# Notebook: a minibinder against a putative nitroreductase

The target is a putative NAD(P)H nitroreductase from a Chloroflexota bacterium.

Target sequence: MDVDTAIKERRTIGVFSDQPVAQSVVEELIEAARWAPNHKHTEPWRFHVVSGTAREQMCDAILAGGGEFAKDPRGKLMRSPLFVAITQQAVLDDPIRDQEDYAAVCCAVQNMMLAATARGLATKWSTGALAENRAAKRWLGIGEQDRIVAYLYLGYAPEEMREMPAERRPAEVIWRE

Starting binder, a 65-residue minibinder: SAEAILSRMAGMSRAEKRRALLRIMQEYDDDNVKWPVTAGEVNSMSGAEIMEAARDILEQAFGNR

Folding the sequences together gives this model.
């Protein structure tokens, strides 16, 4: 699949079949992610691949710890055969660098979604209260100031749920000449 | 708009209702919504069960009680 097609075909799909995703496919997505532009080559990202019973263990840790997410985290974390928690190491004493690192991790997540689309995978980039949950961060082994930039759910859409490409509104383009 | 969606679904076949429920789950998927079923469970649900699950999701999404 060429890059223009992948960009136009990528859709957020949060409903998944139980069909497993091969480990080699996940490794290819992470390879795509690490080629994201990263000012100063800090590589601020870590990729936590959570699959099988580890998904349930993480849910149990979140429920036991209480916290920011009042609804059932099982409905979120167990929706796909696996997810990747993509995290950013915080830069507490340099807010500009911290913001640049966040942008780099977002580019890495987008690369993963394009690479997944090219391989016939459905993806959903999720954030919200679950990304702020302290028990989730402890379970992942990251600091309280570190960010969970994405829960990236990965799988195959049930019954090939394809949406026709939606037209996008034209971008406002301002030429300074 | 919950009732508009449910009214359109009421006349659908079971197969069409199943597809519509999966689309509702896809559309109404945020921190304030708990899905009453998984996507895998939808395949075995009756038309009546599908309608009940769709109503549950839409009522949570629109705050309609």

Every structure and every verdict on binding below was computed, and nothing here was measured in the laboratory.

## The loop residue facing A129

Round 1 tested D31F on the starting design, the first reference. Curator note: with D31F in place, the binder plausibly bound the target worse, according to the prediction. D31 sits in the binder's loop between helices 2 and 3, where its side chain hydrogen-bonded to the backbone of the target's A129. F31 could not be placed with any confidence. The likely reason is that phenylalanine's nonpolar ring cannot replace the hydrogen bond made by an acid. The starting design stayed the reference.

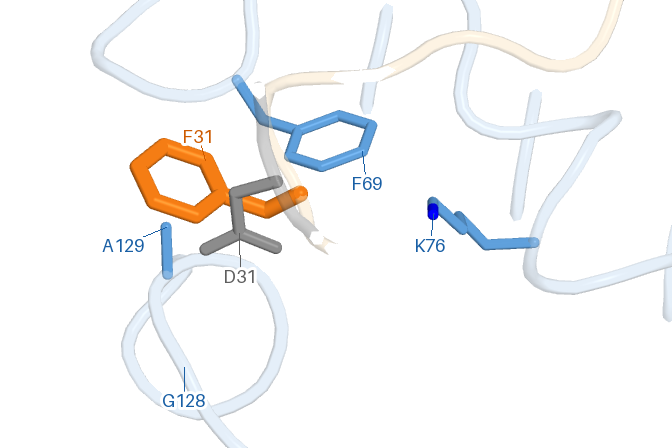
Close-up of D31F, with the old side chain gray, the new one orange and the target's F69, K76, G128 and A129 blue. Dashes in these pictures mark polar contacts in a single prediction; only those that persist from model to model count as bonds in the text.

Round 2 tried D31V, again on the starting design. Introducing it gave a predicted decline in binding. The side-chain hydrogen bond from D31 to the backbone of target A129 was lost once more, and the model offered no trustworthy position for V31. Valine is much smaller than phenylalanine but equally unable to make that bond, so lost polarity seems a better explanation than size alone. The reference did not change.

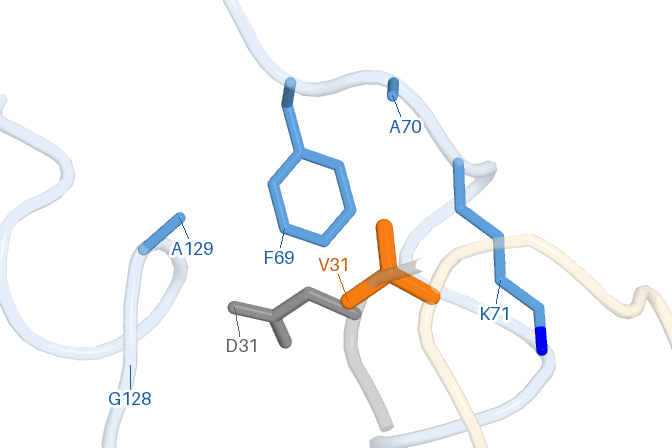
Close-up of D31V, with the target's F69, A70, K71, G128 and A129.

## The loop beside K71 and D72

Round 3 tested K34E, three positions further along the same loop. My read on K34E was a probable gain in affinity, as predicted. K34 had rested against the target's D72, an oppositely charged neighbor. E34 lay against both K71 and D72 of the target, which put it near one favorable charge and one unfavorable one. Elsewhere, the binder's D31 now also lay against target G128 and A129, and the backbone of V33 hydrogen-bonded to target K76. Attraction to K71 may have outweighed repulsion from D72, though the neighboring gains could have mattered as much. K34E was carried forward in the new reference.

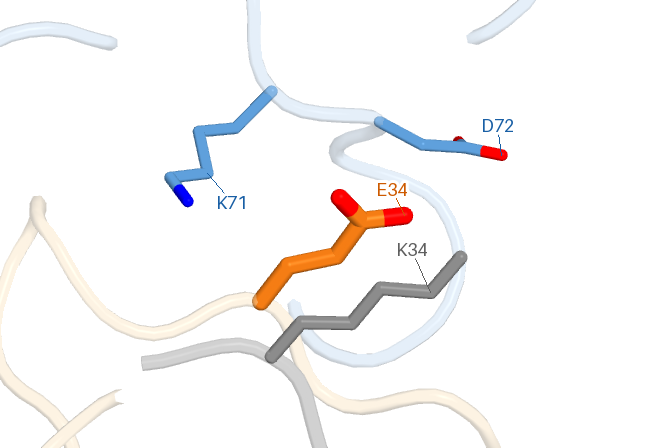
Close-up of K34E, with the target's K71 and D72.

## The loop tryptophan and the helices around it

Round 4 tested W35L on that reference. Curator note: with W35L in place, the binder plausibly bound the target about the same, on the computed ranking. W35, also in the loop, had spread over the target's V15, G75, K76 and R79. The smaller L35 kept only G75. Meanwhile, the side chain of E34 gained a hydrogen bond to the backbone of target D72, and the binder's R23 let go of target M161. The gain may have offset the losses. W35 stayed in the reference.

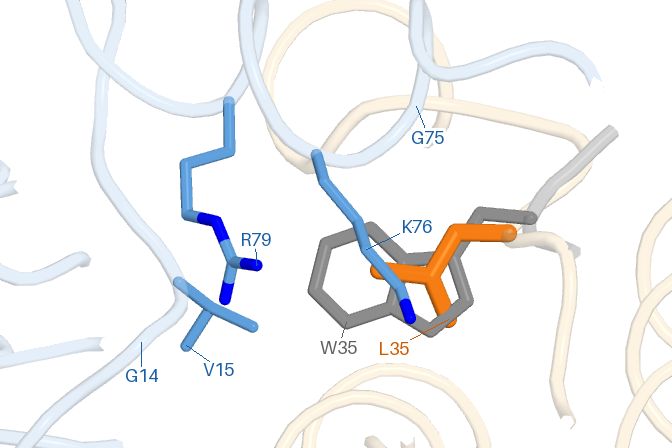
Close-up of W35L, with the target's G14, V15, G75, K76 and R79.

Round 5 combined M25L/D31W/A39M. Introducing the three together gave a large predicted decline in binding. On helix 2, L25 settled against target V15, which M25 had only grazed. In the loop, W31 held no lasting contact, so D31's place beside target G128 and A129 was lost, along with its hydrogen bond. On helix 3, M39 moved from target V15 to P158. The binder also lost R23's contact with M161, W35's with V15, and a salt bridge from E41 to target R74. Losing the acid at 31 fits the earlier rounds, but the blame cannot be divided among the three replacements. None was kept.

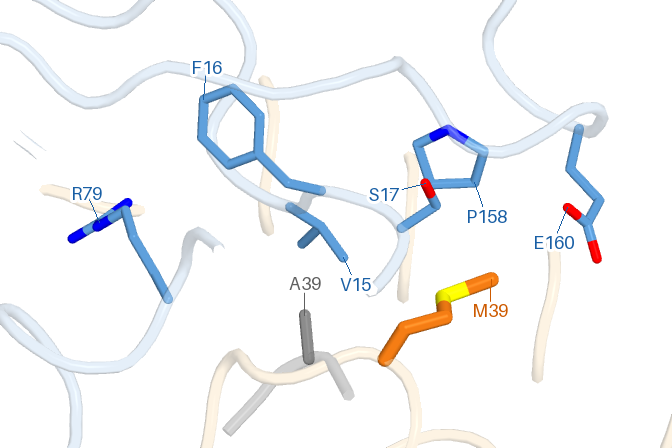
Close-up of A39M, with the target's V15, F16, S17, R79, P158 and E160.

## The basic patch of K76, R79 and K124

Round 6 tested D29S, near the start of the loop. My read on D29S was a probable loss in affinity, again a prediction. D29 had formed salt bridges with three basic target residues, K76, R79 and K124, while its backbone hydrogen-bonded to K76. S29 kept backbone hydrogen bonds, to K76 and R79, but no salt bridge. The binder's D31 also lost its contacts with target G128 and A129. Serine carries no charge, which probably explains much of the drop. D29 remained in the reference.

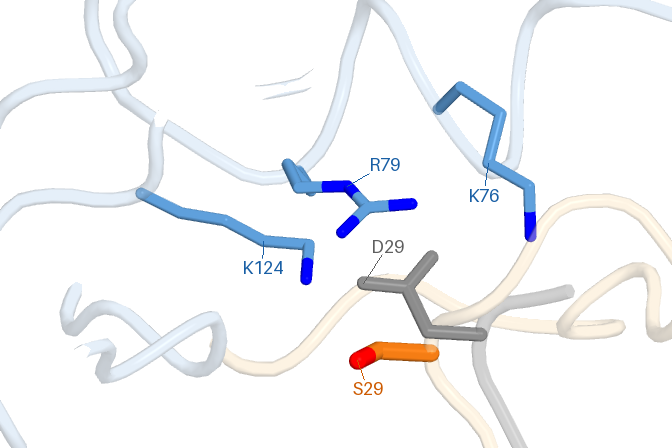
Close-up of D29S, with the target's K76, R79 and K124.

## The start of helix 3, near S17 and D18

Round 7 combined N32D/G40V/V42A. Curator note: with N32D/G40V/V42A in place, the binder plausibly bound the target better, by the model's estimate. In the loop, N32 had hardly met target K71, whereas the backbone of D32 hydrogen-bonded to it. On helix 3, G40 had only brushed F16 and D18, and V40 now lay against S17 and D18 of the target. Position 42 had no lasting target contact before or after. The binder's M25 gained target V15 as A39 lost it. Valine supplies a side chain that glycine lacks, which may have helped, but the replacements were never separated. All three were carried forward in the new reference.

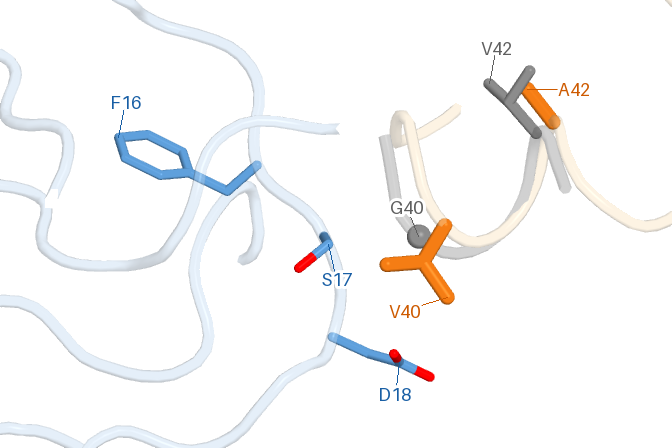
Close-up of G40V and V42A, with the target's F16, S17 and D18.

## The G75 to R79 stretch

Round 8 tested W35Y on the updated reference. Introducing it gave a predicted decline in binding. W35 had covered the target's V15, G75, K76 and R79, while Y35 kept G75 and K76. Nearby, the binder's D29 lost its salt bridge with target K76, and D31 exchanged its hydrogen bond to the A129 backbone for one to S126. L22 reached target V15 as M25 left it. The disturbed acids may account for the decline better than the smaller ring does, since the still smaller leucine had earlier cost nothing noticeable. W35 stayed.

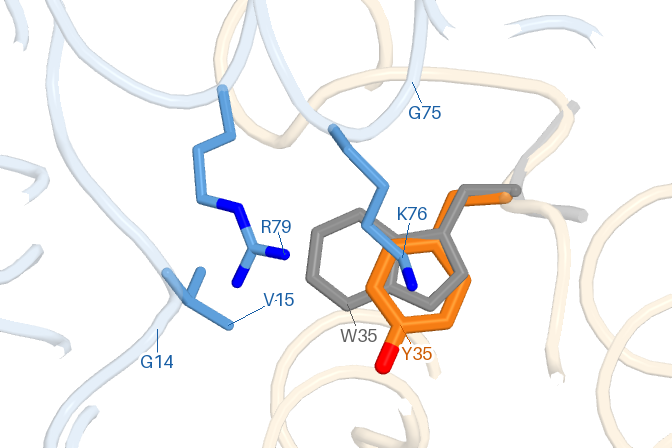
Close-up of W35Y, with the target's G14, V15, G75, K76 and R79.

## Helix 2 and the loop near I13 and E160

Round 9 combined R19E/Q26S/D30K. My read on the trio was a probable and large loss in affinity, as computed. On helix 2, R19 had rested against target E160. Q26, on the same helix, had hydrogen-bonded through its side chain to the backbones of target T12 and G14 while lying against I13 and M161. In the loop, the backbone of D30 had hydrogen-bonded to target K76. None of the three new residues could be placed reliably. R19E and D30K each put a charge near a like charge on the target, a plausible source of trouble, but the round cannot say which replacement did the harm. The reference was unchanged.

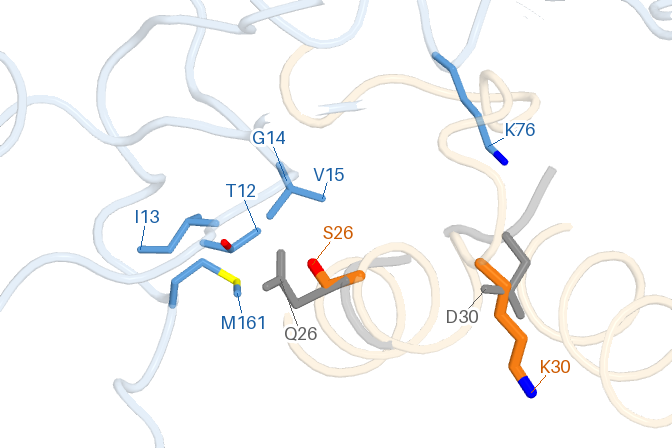
Close-up of Q26S and D30K, with the variant laid onto the earlier design's pose and the target's T12, I13, G14, V15, K76 and M161.

## The loop from position 31 to helix 3

Round 10 tested V37I, late in the loop. Curator note: with V37I in place, the binder plausibly bound the target the same, in the prediction. V37 only skimmed target G75, and I37 did likewise. A slightly larger nonpolar side chain probably changes little where so little is touched. V37 stayed in the reference.

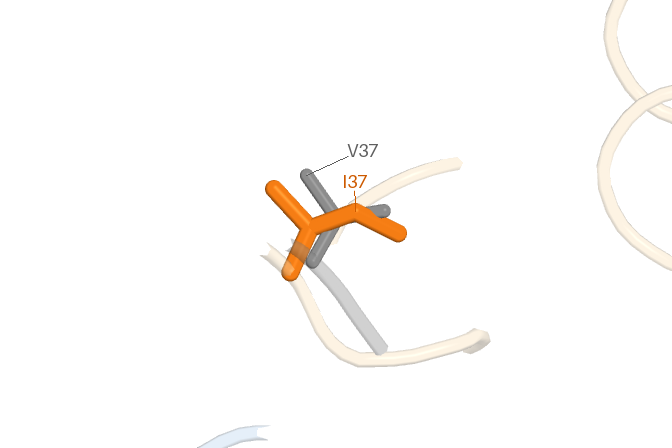
Close-up of V37I, where no target residue is close enough to be drawn.

Round 11 returned to the acid with D31I. Introducing it gave a predicted decline in binding. In the reference, D31 lay against target G128 and hydrogen-bonded through its side chain to the backbone of A129. I31 made only glancing contact with K76, T127 and A129. Like the other nonpolar residues tried here, isoleucine cannot make the side-chain hydrogen bond, the probable reason for the loss. D31 was retained.

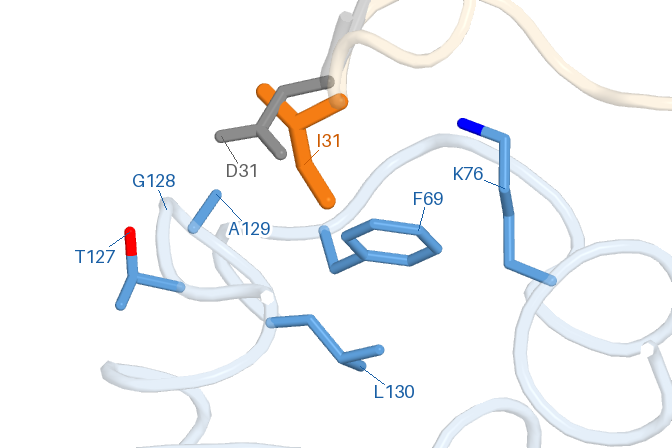
Close-up of D31I, with the target's F69, K76, T127, G128, A129 and L130.

Round 12 tested T38W, at the end of the loop just before helix 3. My read on T38W was a probable and large loss in affinity, on computed evidence. T38 had nestled against the target's G75 and M78, but W38 had no dependable placement. Tryptophan is far bulkier than threonine, and the space there may not admit it. T38 stayed.

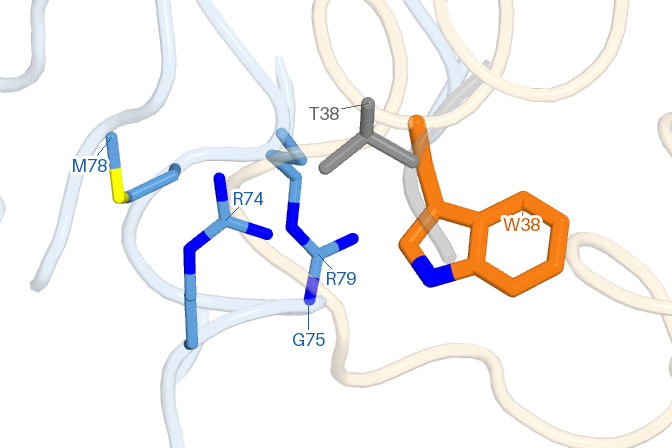
Close-up of T38W, with the variant laid onto the earlier design's pose and the target's R74, G75, M78 and R79.

Round 13 tested D31E. Curator note: with D31E in place, the binder plausibly bound the target the same, as far as the model could tell. E31 kept D31's contact with target G128 and its side-chain hydrogen bond to the A129 backbone, and also lay against A129. Glutamate is longer but has the same acidic group, which probably explains the tie. The reference kept D31.

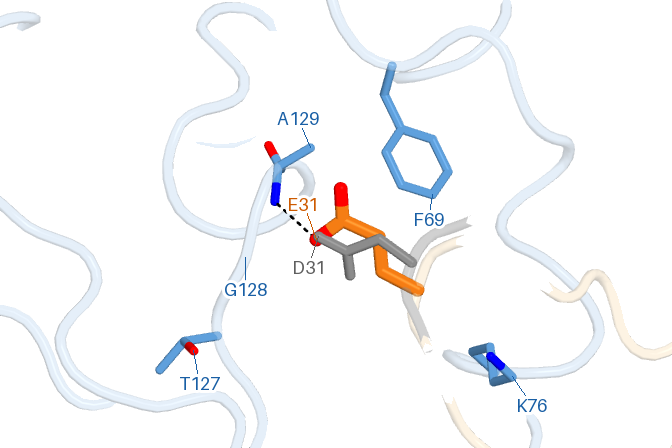
Close-up of D31E, with the target's F69, K76, T127, G128 and A129.

Round 14 tested V37H. Introducing it brought no predicted shift in binding. H37, like V37, met only the fringe of target G75. E34 of the binder no longer sat close to the like charge of target D72, yet the ranking hardly moved. As with isoleucine, the slight contact at 37 probably left little to gain or lose. V37 stayed.

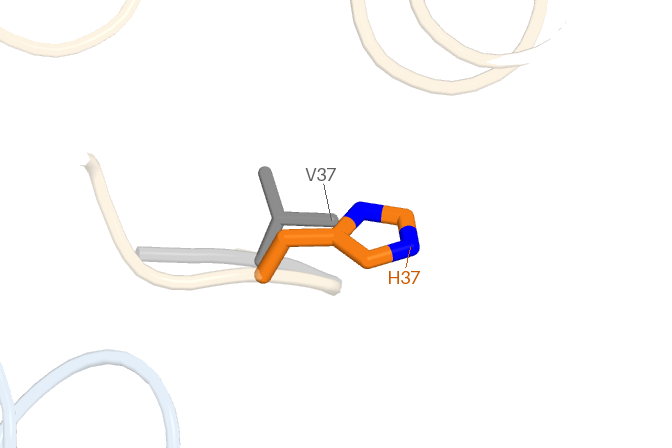
Close-up of V37H, where no target residue is close enough to be drawn.

Round 15 repeated W35L, now on the reference carrying D32, V40 and A42. My read on W35L was a probable gain in affinity, by prediction. W35 had covered the target's V15, G75, K76 and R79. L35 held G75 and K76, one more than leucine had kept in the earlier attempt, and the binder's T38 now lay against target R79. The changed surroundings may be why leucine fared better this time, though the contacts do not prove it. W35L was carried forward.

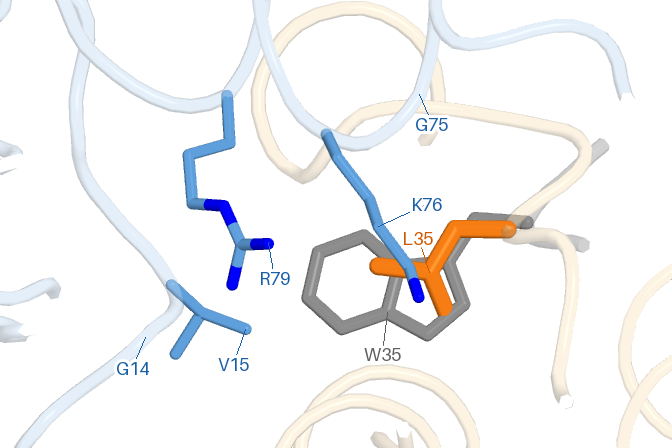
Close-up of W35L, with the target's G14, V15, G75, K76 and R79.

## The resulting design

The overall best was the design from round 15, carrying N32D/K34E/W35L/G40V/V42A relative to the start. It was predicted to bind far better than the starting design.

Final binder sequence: SAEAILSRMAGMSRAEKRRALLRIMQEYDDDDVELPVTAVEANSMSGAEIMEAARDILEQAFGNR

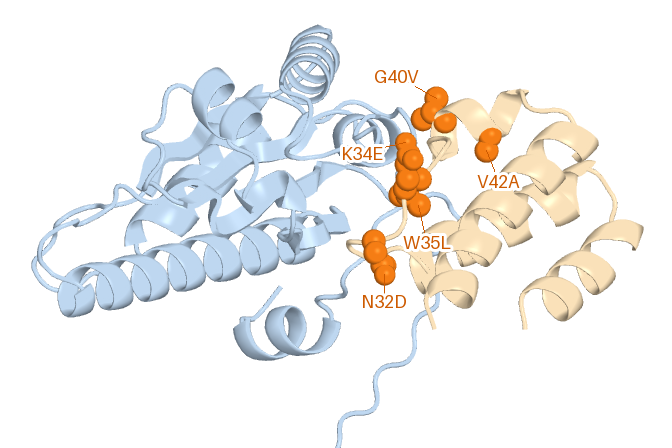
The whole final complex, with the target pale blue, the binder pale orange and the side chains that differ from the start shown as orange spheres.

## What this target wants from a binder

The predictions favor an acidic loop against the target's basic patch. Position 29 should keep a charged acid for K76, R79 and K124. Position 31 wants an acid, aspartate or glutamate, that can hydrogen-bond to the A129 backbone, and nonpolar residues there are best avoided. Glutamate at 34 was favored beside K71, despite the nearby D72.

At 35, leucine was favored over G75 and K76, but only clearly so in the later background, and tyrosine did worse than tryptophan. Position 38 should stay small, without a tryptophan. Position 37 tolerated valine, isoleucine and histidine alike.

Aspartate at 32, valine at 40 and alanine at 42 were favored as a set, so their separate worth is unknown. On helix 2, the safer course is to keep R19 near E160 and Q26 near T12, I13 and G14, together with D30 in the loop, because changing all three at once was predicted to be very costly.